The target was an archaeal ArnR1-like winged helix-turn-helix domain-containing protein, or possibly one domain of it: MSYHRTLSDAKLSILNAIYKSGGFVNSLEELVDLTGYDKAQLSYHINGSADSKGLVELGLVDVVRQERGRLGVKLTALGKIFLTGREN

The starting binder was a nanobody (VHH): QVQLVESGGGLVQPGGSLRLSCAASGFTLGNNLNIWVRQAPGKGPEWIAYIYKDKNGYRDDSTKGRFTISRDNAKNTLYLQMTSLKPEDTALYYCARFGGSPKLLFYRGPGTQVTVSS

A model of the two together, with the target as the first chain:
Amino acid sequence: MSYHRTLSDAKLSILNAIYKSGGFVNSLEELVDLTGYDKAQLSYHINGSADSKGLVELGLVDVVRQERGRLGVKLTALGKIFLTGREN
Amino acid sequence: QVQLVESGGGLVQPGGSLRLSCAASGFTLGNNLNIWVRQAPGKGPEWIAYIYKDKNGYRDDSTKGRFTISRDNAKNTLYLQMTSLKPEDTALYYCARFGGSPKLLFYRGPGTQVTVSS
Repeated sequence: MSYHRTLSDAKLSILNAIYKSGGFVNSLEELVDLTGYDKAQLSYHINGSADSKGLVELGLVDVVRQERGRLGVKLTALGKIFLTGREN
Repeated sequence: QVQLVESGGGLVQPGGSLRLSCAASGFTLGNNLNIWVRQAPGKGPEWIAYIYKDKNGYRDDSTKGRFTISRDNAKNTLYLQMTSLKPEDTALYYCARFGGSPKLLFYRGPGTQVTVSS
């Protein structure tokens, strides 16, 4: 018996935005500009909630500490391969 | 239908070794992104290693030095060779096929338990 999971359109859009930025976005404000989601929506999808696994827990992104306490978001190797699937 | 079945887990002492197997059916491993993931009790899932065509990679250097992913295309089977096992390696280990369409994250098997204890 095998199990499967799909990603929401929101999570996929966030992943694609980071990928198009070279795999790293320096701040959540930049990600707001790229996706059109507000910070609360981004936090919900990146960090997750009680009822939904976030992109960090799924292993697709990492949160990276930046200057002045800002938090960037980076695709993991797994996240990059998931999006491209065919080239590595 | 896609199916993945893991085996090779068990109870092992610290410093020991295990080889996990993942038999796949319903798709060809060599044409797809395949990964090993583990999940310890009370923790989130943690991917360990991937293999895609002729490339592979590891989440961090410490697992790369102790864990090795490989694939036997003739048997359509994925392997995880684990050495120098530590109590913190105790987890449910499962293999997964990642992607294949824009929204599909993965298909995974039920997993095989690895317990590292004295």

The site comprised the target's Tyr3–Thr6 strand, a hydrophobic helical face bearing Leu78, Ile81 and Phe82, and the segment from Glu57 to Leu60. The binder's CDR3 and adjoining framework paired with the strand through backbone hydrogen bonds, while its Leu33, Ile35, Trp47, Tyr50 and Phe98 covered the helix. Numbering was sequential along each chain, not by an antibody scheme.

Every structure and outcome here reflected a computer prediction, and none came from an experiment. Each step made replacements in the incumbent, the best binder so far.

Step 1 combined p.Phe98Tyr and p.Gly100Arg in CDR3. Phe98 had rested against target Leu78 and Phe82, whereas Gly100 had no lasting contact. The pair was predicted to be neutral and was not kept. Tyr98 had the same partners and Arg100 only grazed target Arg86, suggesting that either aromatic ring could serve at position 98.

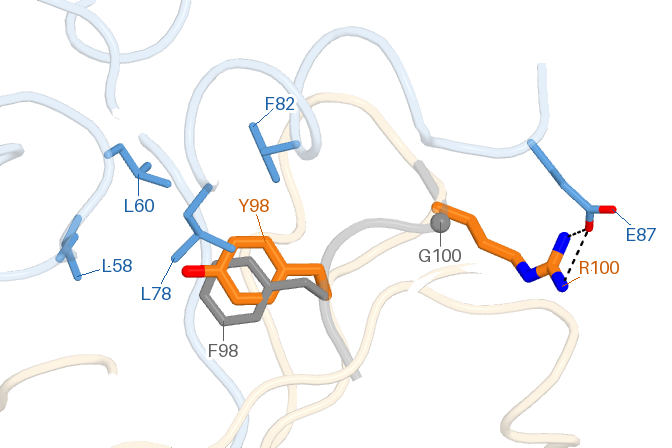
Replacements p.Phe98Tyr and p.Gly100Arg near target Leu58, Leu60, Leu78 and Phe82, with old side chains gray, new ones orange and target residues blue. Only one of the repeated predictions is pictured each time, with dashes for its possible hydrogen bonds; the description keeps to bonds found in a majority of the models.

Step 2 made p.Lys53Arg and p.Lys55Asn in CDR2 and p.Leu104Asp in CDR3. Neither lysine had a steady partner, and Leu104 had brushed target His4, Arg5, Thr6 and Phe82. The modelled interface deteriorated, and the incumbent stayed. The variant could not be placed reliably on the target. Stripping water from a carboxylate near Phe82 may have been costly, although the CDR2 changes could not be excluded.

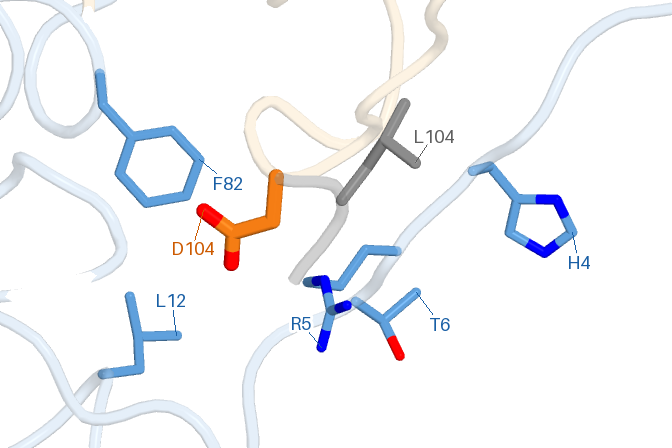
Replacement p.Leu104Asp, overlaid on the incumbent's pose, near target His4, Arg5, Thr6 and Phe82.

Step 3 paired p.Leu33Ile in CDR1 with p.Leu104Arg. Leu33 had leaned on target Ile81, and Leu104 had lain loosely against the target's strand and Phe82. The combination was predicted to be deleterious and was dropped. No dependable arrangement of the complex emerged, so there were no contacts to explain why.

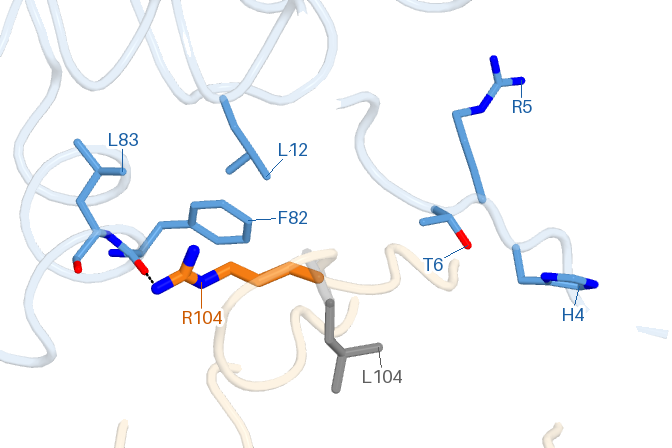
Replacement p.Leu104Arg beside target Thr6, Leu12, Phe82 and Leu83.

Step 4 brought together p.Gly100Arg, p.Leu104Arg and p.Phe106Tyr. Gly100 and Leu104 had offered little contact, while Phe106 had packed against target Arg5 and paired with its backbone. The modelled interface improved, and this design became the incumbent. Arg104 lay against target Phe82, Tyr106 against Leu58, and Arg100 just reached Arg86. Binder Leu33, Tyr50 and Tyr52 gained helix contacts, although Phe98 lost target Leu78 and some backbone bonding near the strand disappeared. Arginine can stack on an aromatic ring, which may have helped, but both arginines had appeared in discarded variants, pointing to Tyr106 or to the combination.

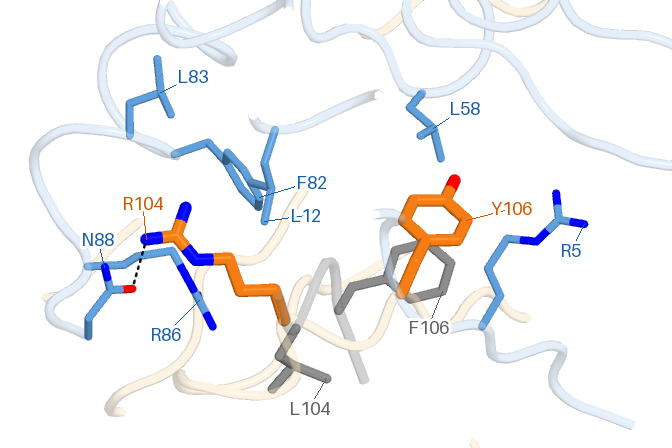
Replacements p.Leu104Arg and p.Phe106Tyr with target Arg5, Leu12, Leu58 and Phe82.

Step 5 tried p.Leu33Ile with p.Ser101Gly in CDR3. Leu33 had by now spanned target Leu78, Ile81 and Phe82, and Ser101 had skimmed target Arg86 to Asn88. The predicted effect was neutral, leaving the incumbent in place. Ile33 gave up Leu78, while binder Arg100 gained a hydrogen bond to the backbone of target Phe82; loss and gain may have cancelled. Ile33 with Arg104, unfavorable in step 3, was tolerated in this background.

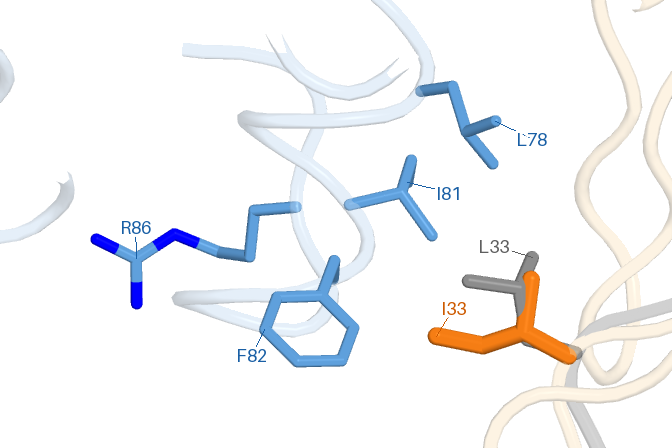
Replacement p.Leu33Ile beside target Leu78, Ile81 and Phe82.

Step 6 introduced p.Leu33Pro, p.Tyr52Ile and p.Tyr107Leu, one in each CDR. Leu33 had covered the target helix, Tyr52 had contacted target Ile81 and Gly85 and hydrogen-bonded to the latter's backbone, and Tyr107 had grazed target Tyr3. The modelled interface deteriorated, and the variant, whose placement was uncertain, was discarded. Proline may have distorted CDR1, and isoleucine lacked tyrosine's reach and hydroxyl.

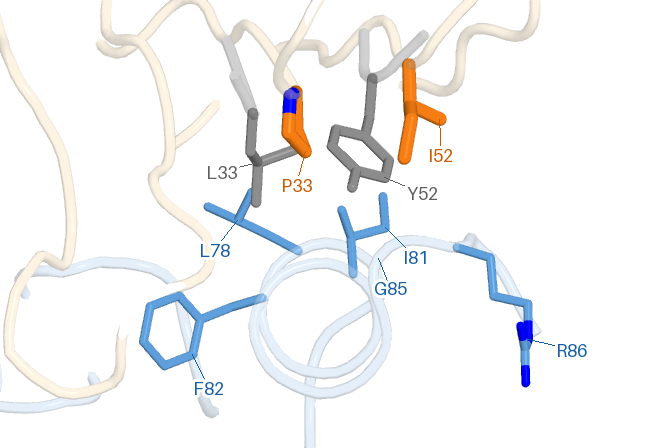
Replacements p.Tyr52Ile and p.Leu33Pro near target Leu78, Ile81, Phe82 and Gly85.

In step 7, p.Leu33Trp and p.Tyr107Asn again changed the leucine on the target helix and the tyrosine at the edge of target Tyr3. They were predicted to be strongly deleterious and were not retained. No reliable complex was obtained. A bulky indole may have overcrowded the space against target Leu78, Ile81 and Phe82, though losing the ring at position 107 could also have mattered.

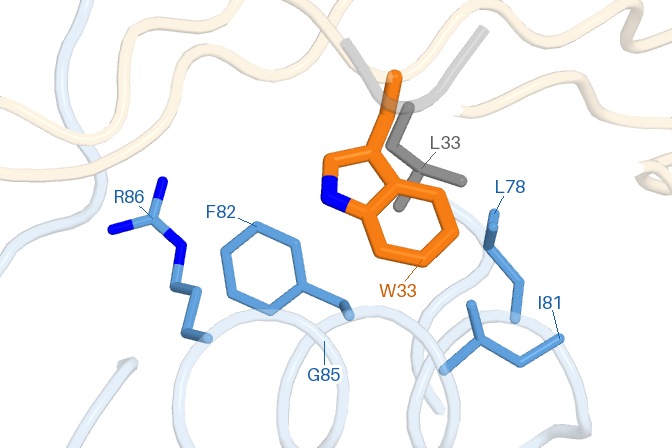
Replacement p.Leu33Trp with target Leu78, Ile81 and Phe82.

Step 8 made p.Gly99Asp and p.Ser101Gly in CDR3. The backbone of Gly99 had hydrogen-bonded to target Arg86, and Ser101 had lightly touched the same terminal loop. The modelled interface fared about the same, so the incumbent remained. Asp99 grazed target Phe82, and binder Arg100 settled against that residue, bonding to its backbone and that of Ile81. Binder Trp47 lost its hydrogen bond to target Gly59, perhaps offsetting the gain.

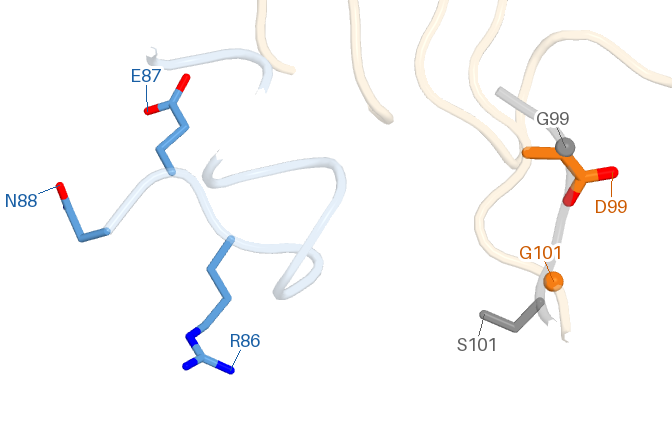
Replacements p.Ser101Gly and p.Gly99Asp near target Arg86, Glu87 and Asn88.

Step 9 combined p.Leu33Val and p.Tyr52Ser, at positions that together had covered target Leu78, Ile81, Phe82 and Gly85. The modelled interface deteriorated sharply, and neither replacement was kept. The binder had no well-defined position, plausibly because shortening both side chains left too little nonpolar surface against the helix.

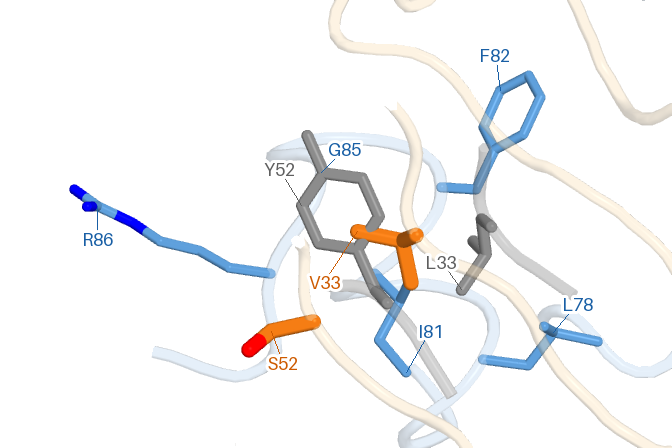
Replacements p.Leu33Val and p.Tyr52Ser beside target Leu78, Ile81, Phe82 and Gly85.

Step 10 joined p.Tyr52Thr to p.Leu105Tyr in CDR3. Tyr52 had engaged target Ile81 and Gly85, and Leu105 had rested on target Thr6. This pair was predicted to be highly deleterious and was set aside. With no trustworthy structure, the cause remained uncertain. Every smaller residue tried at position 52 had accompanied a decline, consistent with a need for tyrosine's reach, but a ring at 105 might also have fitted poorly.

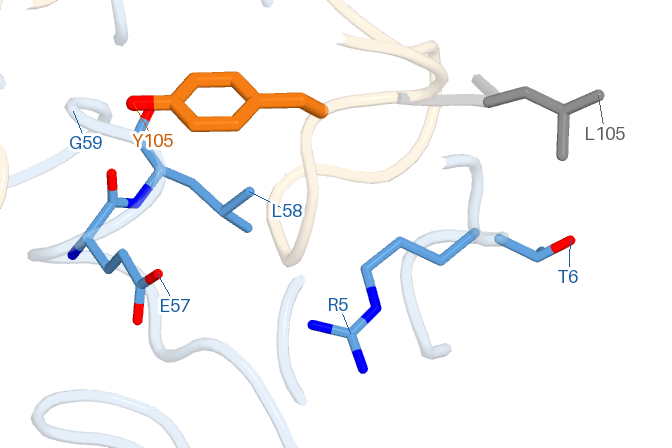
Replacement p.Leu105Tyr, overlaid on the incumbent's pose, near target Arg5, Thr6, Glu57 and Leu58.

Step 11 comprised p.Arg59Gly, p.Leu105Phe and p.Tyr107Trp. Arg59 in CDR2 had formed a salt bridge with target Asp62, Leu105 had contacted target Thr6, and Tyr107 had brushed target Tyr3. The modelled interface deteriorated, and the incumbent stood. The new contacts could not be assigned with confidence. Glycine could not supply the salt bridge, and the larger aromatic side chains may have crowded the target strand.

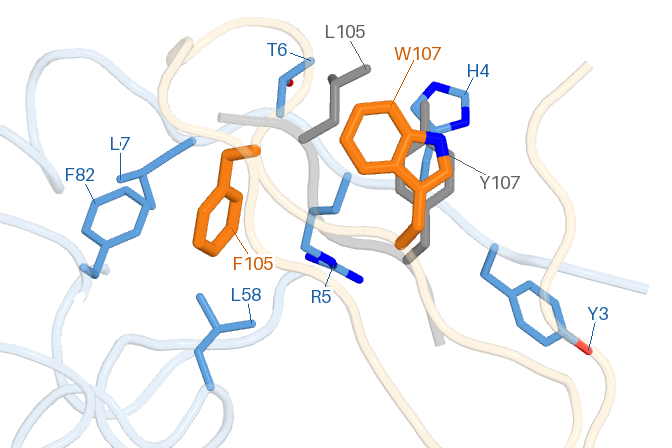
Replacements p.Leu105Phe and p.Tyr107Trp with target Tyr3 to Leu7, Leu58 and Phe82.

Step 12 coupled p.Leu33Ile with p.Pro102Gly in CDR3. Leu33 had touched target Leu78, Ile81 and Phe82; Pro102 had no steady partner. The pair was predicted to be beneficial, and both were carried forward. Ile33 retained Ile81 and Phe82, and Gly102 made no lasting contact. Binder Lys55 reached target Glu87, and Arg100 bonded to the backbone of target Phe82. Because Ile33 had been part of a neutral pair in step 5, a loop freed from proline's constraint was a plausible, unproven contributor.

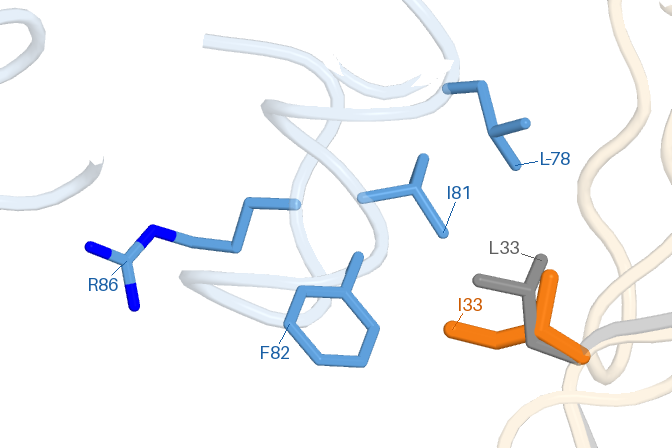
Replacement p.Leu33Ile near target Leu78, Ile81, Phe82 and Arg86.

Step 13 made p.Tyr50Phe, p.Gly99Ala and p.Leu105Gln. Tyr50 in CDR2 had covered target Ala77, Leu78 and Ile81, Gly99 had grazed target Phe82, and Leu105 had met target Thr6. The modelled interface improved, giving a new incumbent. The replaced positions kept their partners, so their own contacts explained little. Elsewhere, binder Phe98 regained target Leu78, Arg100 packed against Phe82, and Arg104 paired with the backbone of Leu7, while Trp47 lost Ala77. CDR3 may have become better seated, but no single replacement could be credited.

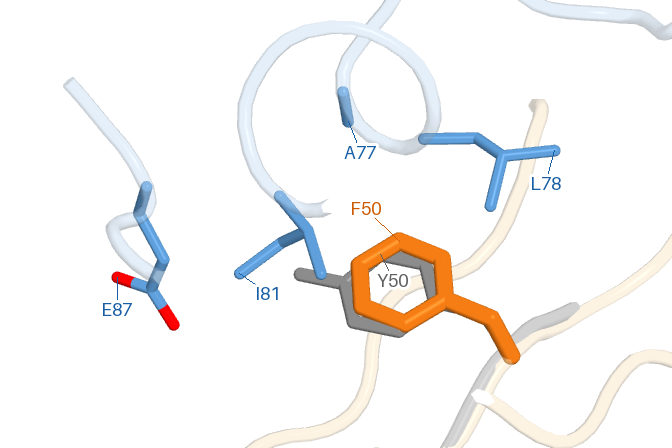
Replacement p.Tyr50Phe beside target Ala77, Leu78 and Ile81.

Step 14 tested p.Ile33Leu with p.Phe50Leu. Ile33 had lain against target Ile81 and Phe82, and Phe50 against target Ala77, Leu78 and Ile81. A severe deterioration of the modelled interface followed, and the variant was rejected. It adopted no convincing orientation. Since earlier incumbents had carried Leu33, the likelier cause was the loss of a broad, flat ring at position 50.

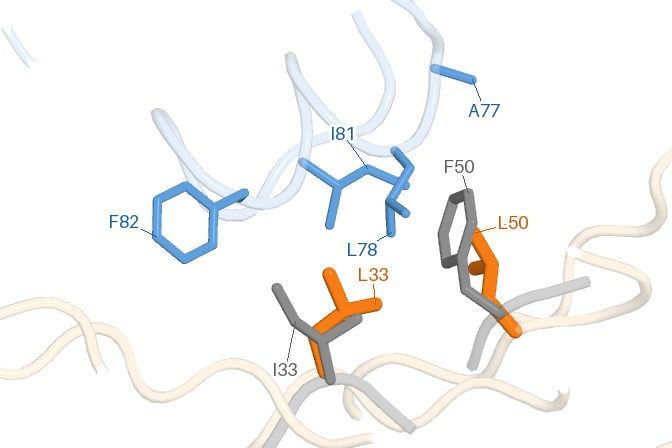
Replacements p.Ile33Leu and p.Phe50Leu with target Ala77, Leu78, Ile81 and Phe82.

Step 15 combined p.Arg59Gly and p.Tyr107Val. Arg59 had paired with target Asp62, and Tyr107 had by this point packed against target His4. These replacements were predicted to be strongly deleterious and went no further. The complex was too uncertain to inspect. Losing the charge pair fitted both this result and step 11, but each had also altered Tyr107, so the two effects could not be separated.

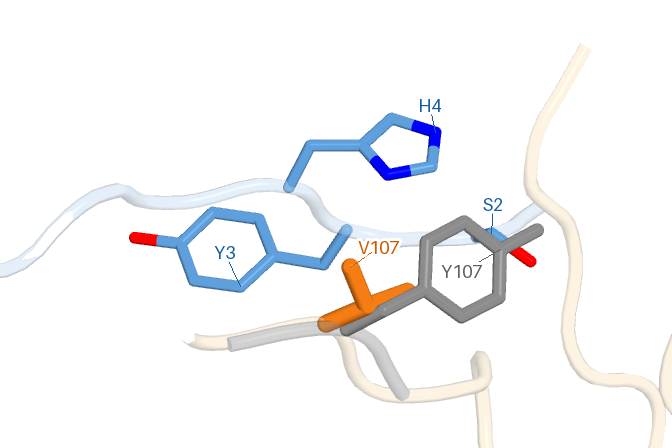
Replacement p.Tyr107Val near target Ser2, Tyr3 and His4.

Step 16 made p.Phe50Tyr and p.Lys53Gln in CDR2. Phe50 had contacted target Ala77, Leu78 and Ile81, while Lys53 had no consistent partner. The modelled interface improved, and both entered the incumbent. Tyr50 kept Leu78 and Ile81, and Gln53 made no steady contact, so the contacts did not explain the gain. Exchanges in both directions at position 50 had now accompanied improvement, suggesting that the ring mattered more than its hydroxyl.

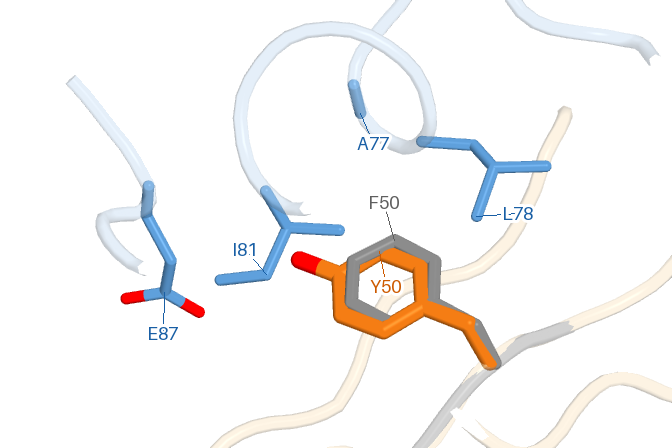
Replacement p.Phe50Tyr beside target Ala77, Leu78, Ile81 and Glu87.

Step 17 introduced p.Lys55Arg and p.Phe98Leu. Lys55 had leaned on target Glu87, and Phe98 had sat among target Leu7, Leu58, Leu60, Leu78 and Phe82. The change was predicted to be deleterious, and the incumbent was retained. Arg55 hydrogen-bonded to the backbone of target Gly85, but Leu98 reached only Phe82, and binder Arg104 lost target Leu7 and Leu12. Leucine probably underfilled the hydrophobic pocket, a loss that new contacts elsewhere seemed unable to repay.

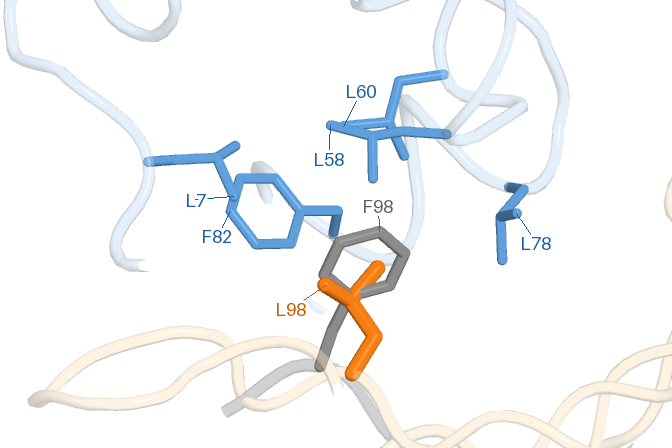
Replacement p.Phe98Leu with target Leu7, Leu58, Leu60, Leu78 and Phe82.

Step 18 paired p.Phe98Val with p.Arg104Met. Phe98 had occupied that same pocket, and Arg104 had packed against target Leu12 and Phe82 while pairing with the backbone of Leu7. The modelled interface deteriorated greatly, and the pair was discarded. Val98 touched only target Phe82, and Met104 met Phe82 and Leu83 without the backbone bond. Binder Ile33, Trp47 and Tyr50 also lost contacts, suggesting that an underfilled pocket and a looser CDR3 had unsettled the wider interface.

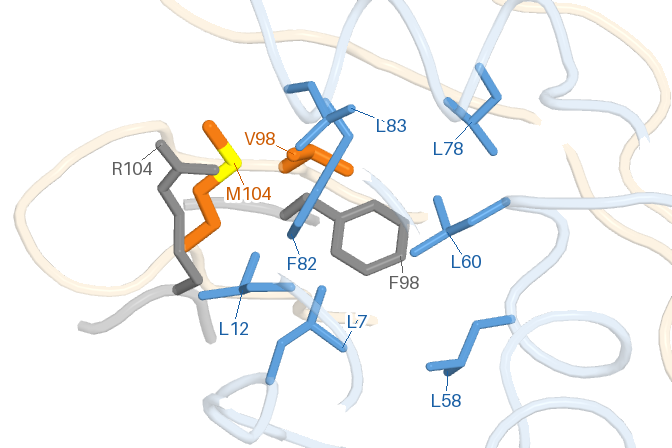
Replacements p.Arg104Met and p.Phe98Val near target Leu7, Leu12, Leu78, Phe82 and Leu83.

The best design overall, with a modelled interface far better than the starting one, came from step 16: QVQLVESGGGLVQPGGSLRLSCAASGFTLGNNINIWVRQAPGKGPEWIAYIYQDKNGYRDDSTKGRFTISRDNAKNTLYLQMTSLKPEDTALYYCARFARSGKRQYYRGPGTQVTVSS

It carried p.Leu33Ile, p.Lys53Gln, p.Gly99Ala, p.Gly100Arg, p.Pro102Gly, p.Leu104Arg, p.Leu105Gln and p.Phe106Tyr, and its interface was predicted with confidence.

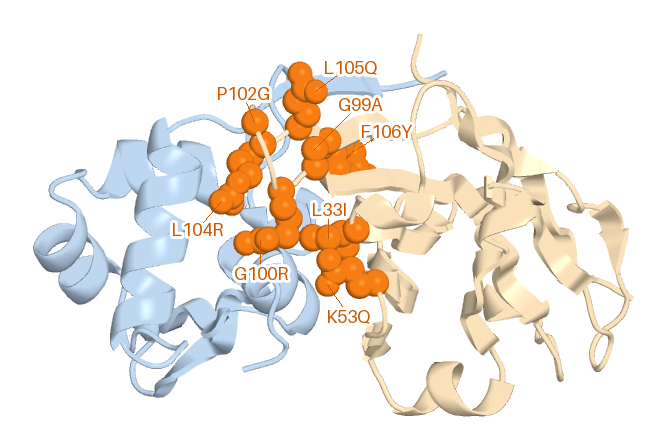
The whole final complex, with the target pale blue, the binder pale orange and side chains differing from the start as orange spheres.

The predictions favored a binder that covered the target's hydrophobic face with closely fitting side chains: an aromatic ring at 98 in the leucine-rich pocket, phenylalanine or tyrosine at 50, tyrosine at 52, and leucine or isoleucine at 33, supported by Ile35 and Trp47. Along the target strand and just beyond it, they favored backbone pairing of binder Arg104, Tyr106 and Arg108 with target Leu7, Arg5 and Tyr3, with Gln105 and Tyr107 packed alongside. Arginines suited the margins, where binder Arg100 hydrogen-bonded to the target backbone from Ile81 to Thr84, Arg104 lay against Leu12 and Phe82, and Arg59 paired with Asp62.

The predictions disfavored variants with aliphatic residues at 50 or 98, smaller residues at 52, proline, valine or tryptophan at 33, aspartate or methionine at 104, aromatic rings at 105, or the loss of Arg59 or Tyr107. Because every step changed several residues, these preferences remained inferences from combinations, and the same replacement could fare differently as the rest of the binder changed.